Reshaping a nanobody against an acyl-CoA thioesterase

The surface this nanobody covers is a stretch of beta strands, flanked by loops and helices, on an acyl-CoA thioesterase from an unclassified Enterovirga. All structures and binding effects here are computed estimates that experiments would have to confirm.

Target sequence, possibly one domain of the protein: MNGHVNNAVFAAMAESGRVNLFRTRLGDDERGETFWVIAKLTIEFKSELYYPGRVRTGTWIRHLGRSSLGLAQIIERDDGGVAATAEAVCVQMSRATRRPEPFSDARRRLANELLRSDPST

Starting nanobody: EVQLVESGGGLVQAGESLRLSCAASGSTSYIIEMGWYRQPPGKQREGVAAIDSYGGTTYAESVKGRFAISKANAKNTVYLQMNSLRPEDTAVYYCKVLEDMKAYWGQGTQVTVSS

Predicted structure:
């Protein structure tokens, strides 16, 4: 390969962005009572990446359900060009029941603060 | 779908200030980030500053402390206040808006800083 990044690496970059959002922005699950599953993932590859190059992965909440998040993601080159986009539906699951688990009030409040549904402009 | 109108560039002397602005119109419901990139003569385009819908800002290391990005949400307008300008800040400055998962770019405005 001429130094370009293969498609599997794009999926890993997107996953890292989602994991970071869950870990840092949606509150602590100290007891480990829930886990996330991906119900749907779509990735569109827009351009090749070449190393050594830096990338940014942006992740934001597009919609919020009782136990689910709709996420949108962008993978950007350091010149601002879009290398890939992703959409995911992630579901919070109970470890005890192995079924969808509604968000706690705390987690729901945090997710609502991150939600982009309409412009405030 | 998104139209960008940039303004504020020009020729200034080192140490002076400029303020760039970029107004977004059209399909603006899902603007998630607005920002500025620049292309110095003979170099690749590079990020300068960005502000996202969560209020987070980022800056290139070379401009921290001198440039400030801000936005007027009611007008879908982003501003770049450029203070203490240096000759190495000479570049074409481009507004970039991320609406949902699409990037839109302004036409660019020249900033020239003379010694």

Numbering runs sequentially along each chain, without an antibody scheme. Every substitution is in the binder, and each round is compared with the working design, the best one so far.

Is the interaction likely to be reinforced by D to E at position 52, a CDR2 residue with no steady target contact?

Result: No, likely undermined, and the variant cannot be placed reliably. The charge is the same and the side chain only a little longer, so the contacts offer no explanation.

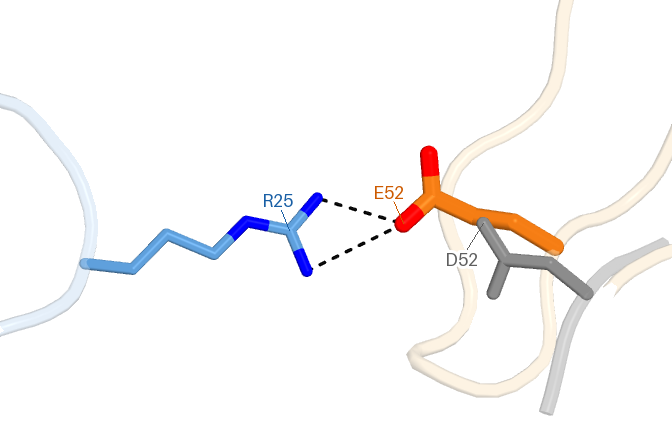
D to E at position 52 near R25, with the old side chain gray, the new one orange and target residues blue. Each close-up shows one of several predicted models, with close polar atoms joined by dashes; the text counts only contacts that most of the models share.

Y54 in CDR2 rests against target W60 and L114 and hydrogen bonds to the backbone of I61. With Y to F at position 54, would binding suffer?

Result: Yes, predicted binding suffers, and the pose becomes uncertain. Phenylalanine keeps the ring but lacks the hydroxyl, suggesting that the bond to I61 helps seat this loop.

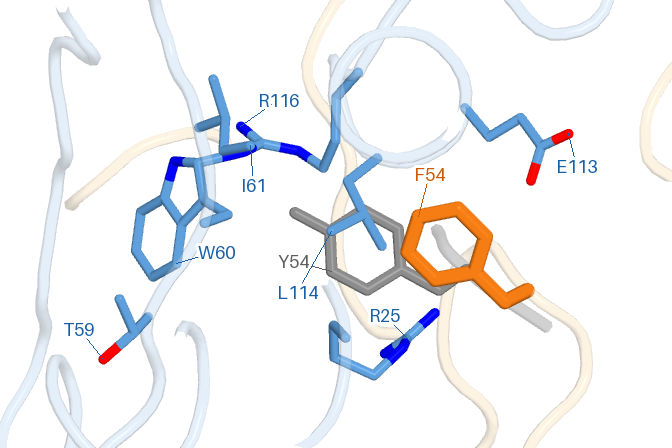
Y to F at position 54, with target W60, I61 and L114.

D100 in CDR3 forms a salt bridge with target R62. Weaker or stronger: the binder with D to Y at position 100?

Result: Weaker, by prediction, with no dependable pose. Neutral tyrosine cannot pair charges with the arginine, which is the probable cost.

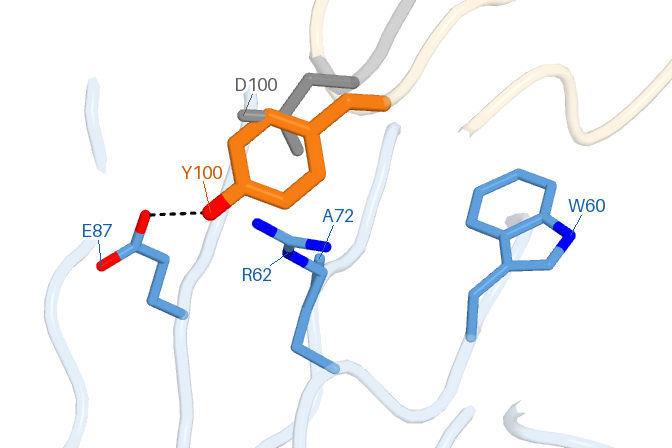
D to Y at position 100, with target W60, R62 and E87.

S29 in CDR1 only grazes target D118. Is S to D at position 29 better, worse or equivalent?

Result: Equivalent in the model, so the serine stays. The aspartate just brushes target R116, apparently too far out on the rim for its charge to matter.

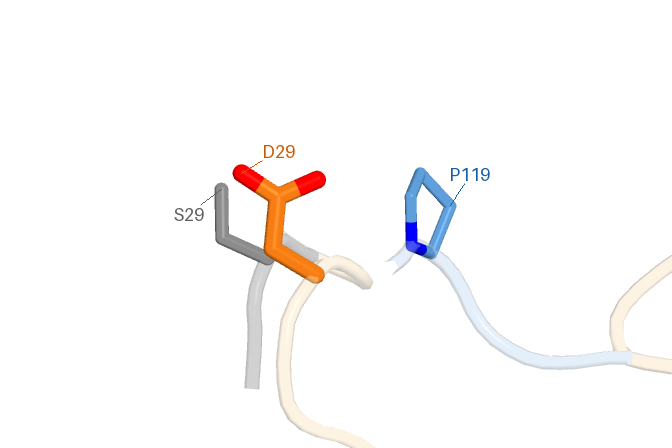
S to D at position 29, near target P119.

A103 in CDR3 lightly touches target V82. Is it true that A to L at position 103 would leave binding unaffected?

Result: No, binding is expected to drop, and no clear pose emerges. There may be too little room here for a larger side chain.

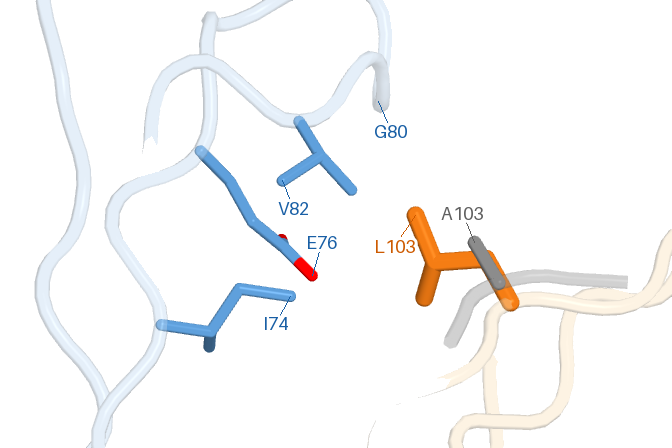
A to L at position 103, with target I74, E76, G80 and V82.

Neither Y30 in CDR1 nor S53 in CDR2 holds a steady target contact. Is the interaction likely to be reinforced by Y to S at position 30 together with S to R at position 53?

Result: Yes, likely reinforced, and both enter the working design. S30 remains unengaged, while R53 lies against target S117 and hydrogen bonds to its backbone. Arginine's reach may help, but neither substitution is tested alone.

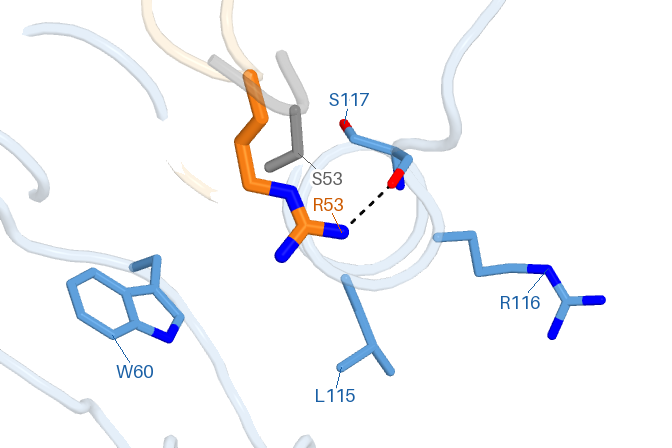
S to R at position 53, with target W60, R116 and S117.

K96 in CDR3 makes a salt bridge with target E76 and a hydrogen bond to the G80 backbone, despite the like charge of nearby R56. Would binding suffer from K to L at position 96?

Result: Yes, predicted binding suffers badly, and the placement is unreliable. Leucine can make neither bond, and their value seems to outweigh any repulsion from R56.

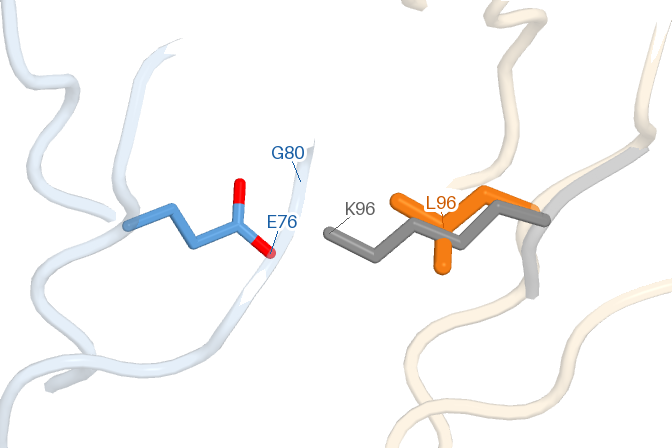
K to L at position 96, overlaid on the earlier pose, with target E76 and G80.

A50 in CDR2 skims target R56, and K96 holds target E76 and G80. Weaker or stronger: A to Q at position 50 combined with K to L at position 96?

Result: Much weaker in the prediction, without a trustworthy pose. Losing the lysine is already very costly, so this shows only that glutamine does not make up for it.

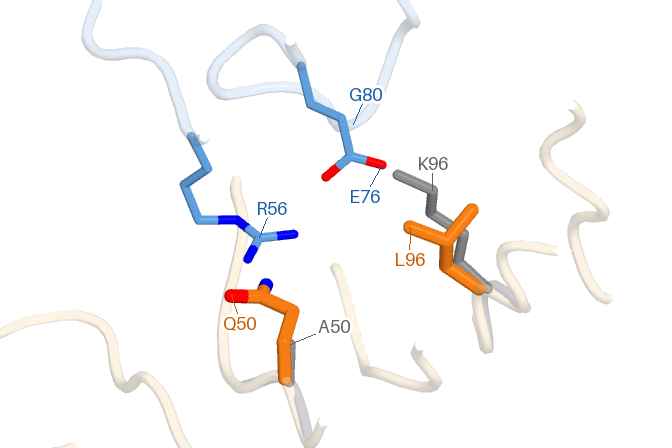
A to Q at position 50 and K to L at position 96, overlaid on the earlier pose, with target R56, E76 and G80.

I32 in CDR1 leans on target W60. Does I to K at position 32 give a better, worse or equivalent binder?

Result: Equivalent, as computed, and the isoleucine stays. Lysine also meets W60, presumably through its hydrocarbon stem. Binder Y54 loses a backbone hydrogen bond to target R25, and binder N73 leaves target P119, at no evident net cost.

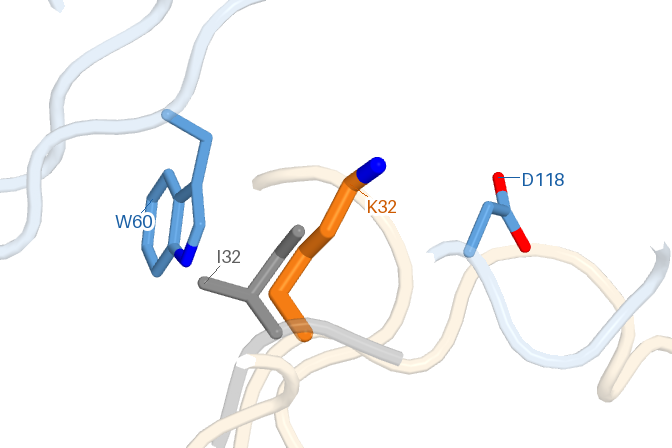
I to K at position 32, with target W60 and D118.

Y54 now touches target R25, W60, L114 and S117 and bonds to R25 and I61, while K96 holds target E76 and G80. Would Y to V at position 54 plus K to H at position 96 leave binding unaffected?

Result: No, predicted binding drops sharply, and the pose is in doubt. Valine lacks the ring and hydroxyl, and histidine is shorter than lysine and mostly uncharged. Either could be responsible.

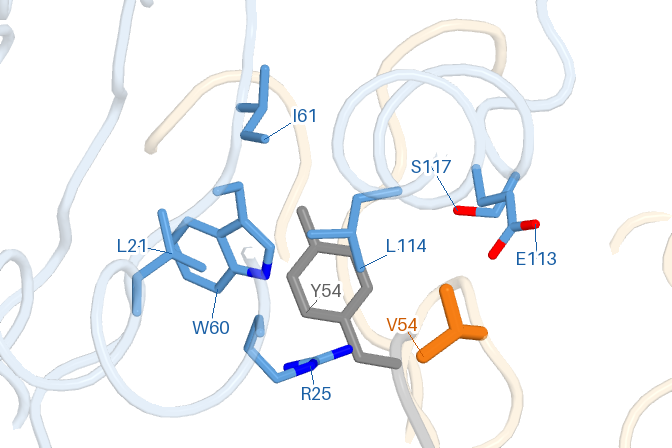
Y to V at position 54, with target R25, W60, I61, L114 and S117.

With I32 still against target W60, is the interaction likely to be reinforced by I to M at position 32?

Result: Yes, likely reinforced, and methionine is kept. It stays on W60 and adds a hydrogen bond to it through its own backbone. Binder R53 moves onto W60 as binder M101 slips off. A side chain that is both flexible and uncharged may settle best against the ring.

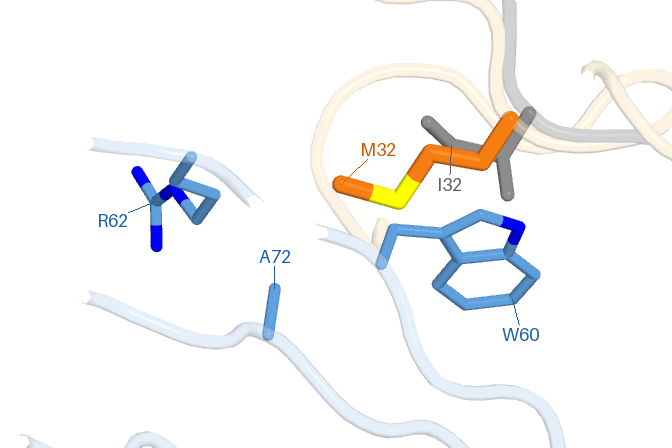
I to M at position 32, with target W60, R62 and A72.

M101 in CDR3 lies across target A72, T85 and E87. Would binding suffer from M to L at position 101?

Result: No, binding is predicted to improve, and leucine joins the working design. It contacts target W60, A72, Q73 and T85, and binder L98 now reaches W60 too. The compact, branched shape probably fits this patch of strands more snugly.

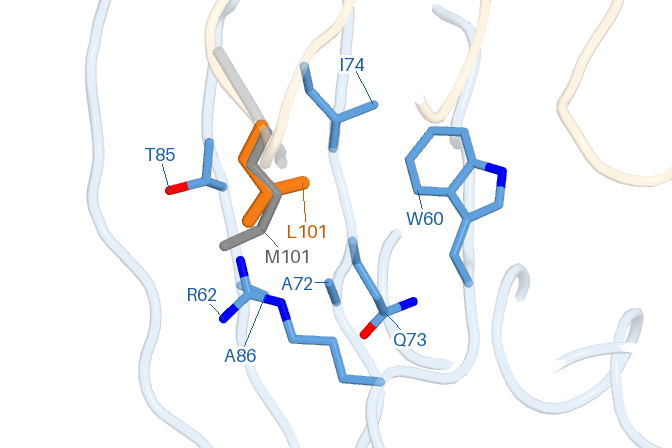
M to L at position 101, with target W60, A72, Q73 and T85.

D100 still pairs with target R62. Weaker or stronger: the binder with D to A at position 100?

Result: Far weaker, the model predicts, and it finds no convincing pose. Since small alanine and large tyrosine both lose ground, the missing negative charge is a likelier cause than size.

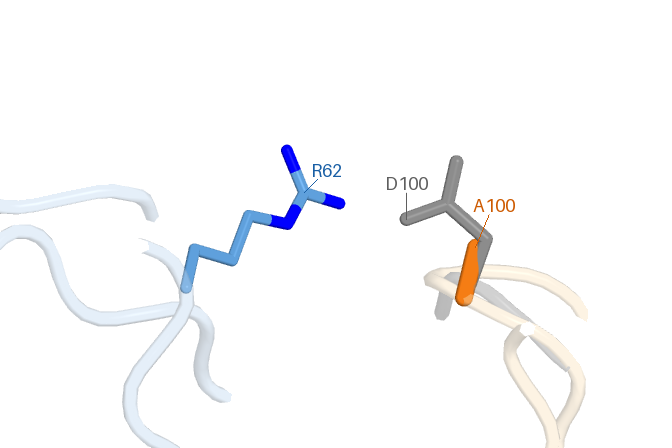
D to A at position 100, overlaid on the earlier pose, with target R62.

L98 in CDR3 nestles against target W60 and I74. Is L to G at position 98 better, worse or equivalent?

Result: A much worse binder by prediction, with an uncertain placement. Glycine probably leaves this hydrophobic patch uncovered and may also loosen the loop.

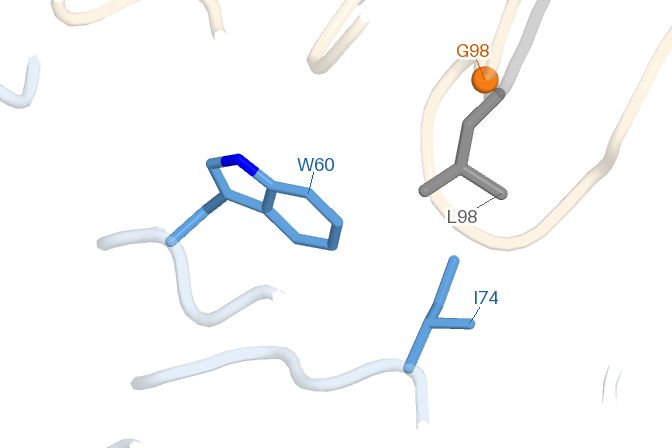
L to G at position 98, with target W60 and I74.

Is it true that L to S at position 98, replacing the same leucine on target W60 and I74, would leave binding unaffected?

Result: No, computed binding drops. Serine makes only glancing contact with target I74 and E76, and a new contact between binder L101 and target E87 does not compensate. The site appears to need nonpolar bulk.

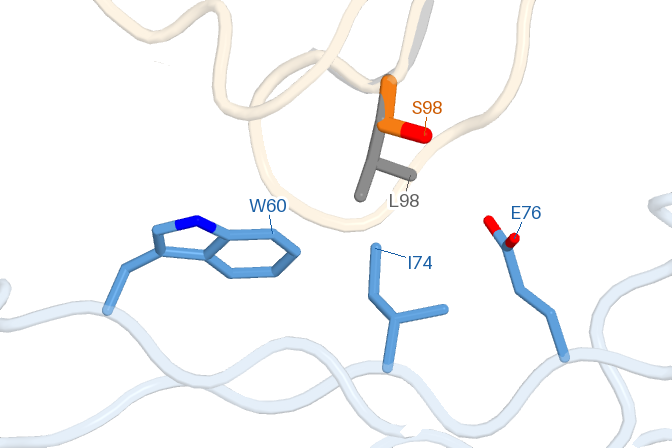
L to S at position 98, with target W60, I74 and E76.

G56 in CDR2 has no lasting target contact. Is the interaction likely to be reinforced by G to T at position 56?

Result: Yes, likely reinforced, and threonine is carried forward. It hydrogen bonds to target R25, and binder D52 now touches and hydrogen bonds to target W60. Besides supplying a hydroxyl, threonine may steady a loop that glycine leaves mobile.

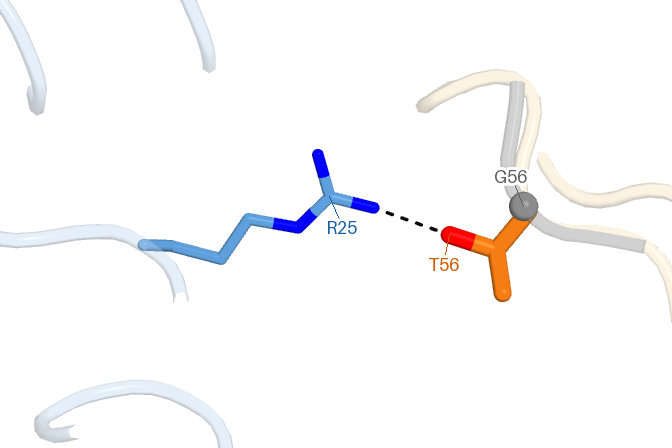
G to T at position 56, with target R25.

Y54 sits among target R25, W60, L114 and S117, bonded to the I61 backbone. Would binding suffer from Y to Q at position 54?

Result: Yes, it is predicted to suffer. Glutamine retains only L114, binder D52 loses target W60, and binder G47 loses a backbone hydrogen bond with target D78. Taken with the phenylalanine round, this suggests that the site wants ring and hydroxyl together.

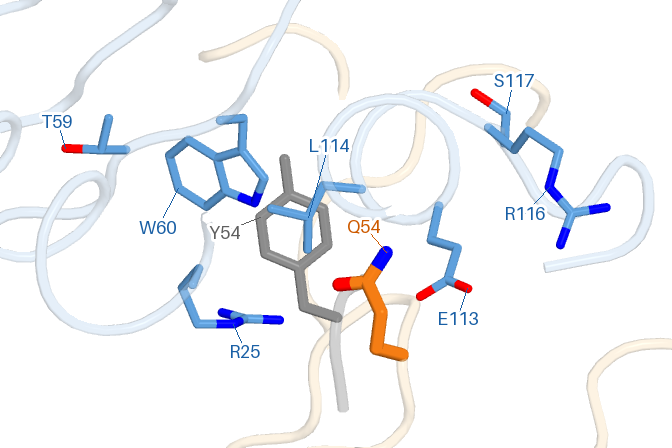
Y to Q at position 54, with target R25, W60, L114 and S117.

E99 in CDR3 makes no steady target contact. Weaker or stronger: the binder with E to D at position 99?

Result: Neither, in the prediction, so glutamate remains. Aspartate keeps the charge and likewise stays clear of the target.

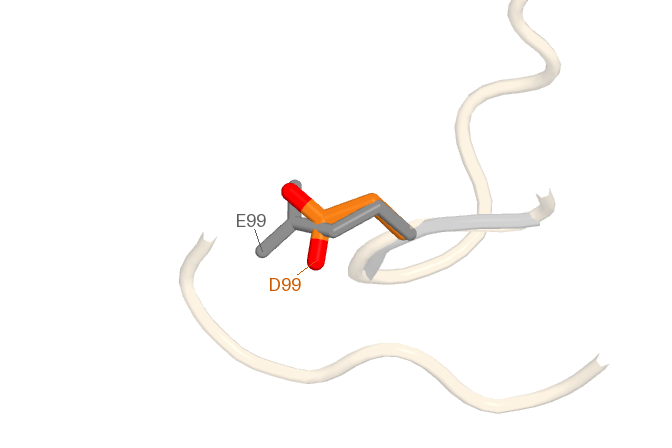
E to D at position 99, with no target residue close enough to draw.

R53 touches target W60 and hydrogen bonds to S117, while L101 covers target W60, A72, Q73 and T85. Is R to I at position 53 with L to I at position 101 better, worse or equivalent?

Result: A far worse binder, as modelled. I53 meets target W60 and P119 but loses the S117 bond, I101 keeps only W60 and T85, and binder D52 comes off W60. Lost hydrogen bonding and poorer packing could both contribute, and their shares cannot be separated.

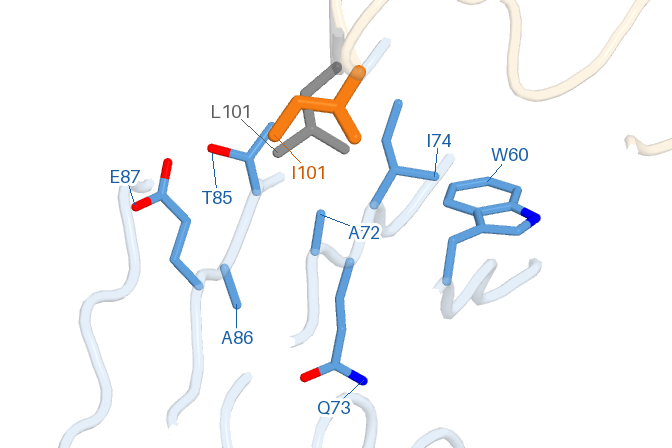
L to I at position 101, with target W60, A72, Q73 and T85.

The best design overall carries Y to S at position 30, I to M at 32, S to R at 53, G to T at 56 and M to L at 101. It is predicted to bind far better than the start, and its interface is modelled with confidence.

Final sequence: EVQLVESGGGLVQAGESLRLSCAASGSTSSIMEMGWYRQPPGKQREGVAAIDRYGTTTYAESVKGRFAISKANAKNTVYLQMNSLRPEDTAVYYCKVLEDLKAYWGQGTQVTVSS

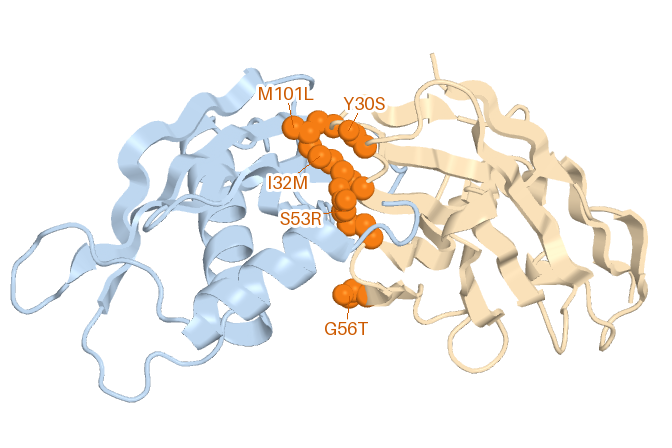
The whole final complex, target pale blue and binder pale orange, with side chains that differ from the start as orange spheres.

The predictions favor a binder that surrounds target W60 with well-fitted nonpolar side chains: methionine at 32 and leucines at 98 and 101. In CDR2 they favor tyrosine at 54 for its ring and its bond to target I61, and threonine at 56 for target R25, with D52 and R53 also meeting W60. Charge pairs flank this core, with lysine at 96 for target E76 and aspartate at 100 for target R62. Binder E33 pairs with target R56, and framework residues Y37, R45, G47 and W105 hold the target loop from D78 to G80, though none of these is varied.

The predictions argue against neutralizing 96 or 100, shrinking 98, replacing the tyrosine at 54, or using glutamate at 52 or leucine at 103. Positions 29 and 99 appear indifferent to the substitutions tried.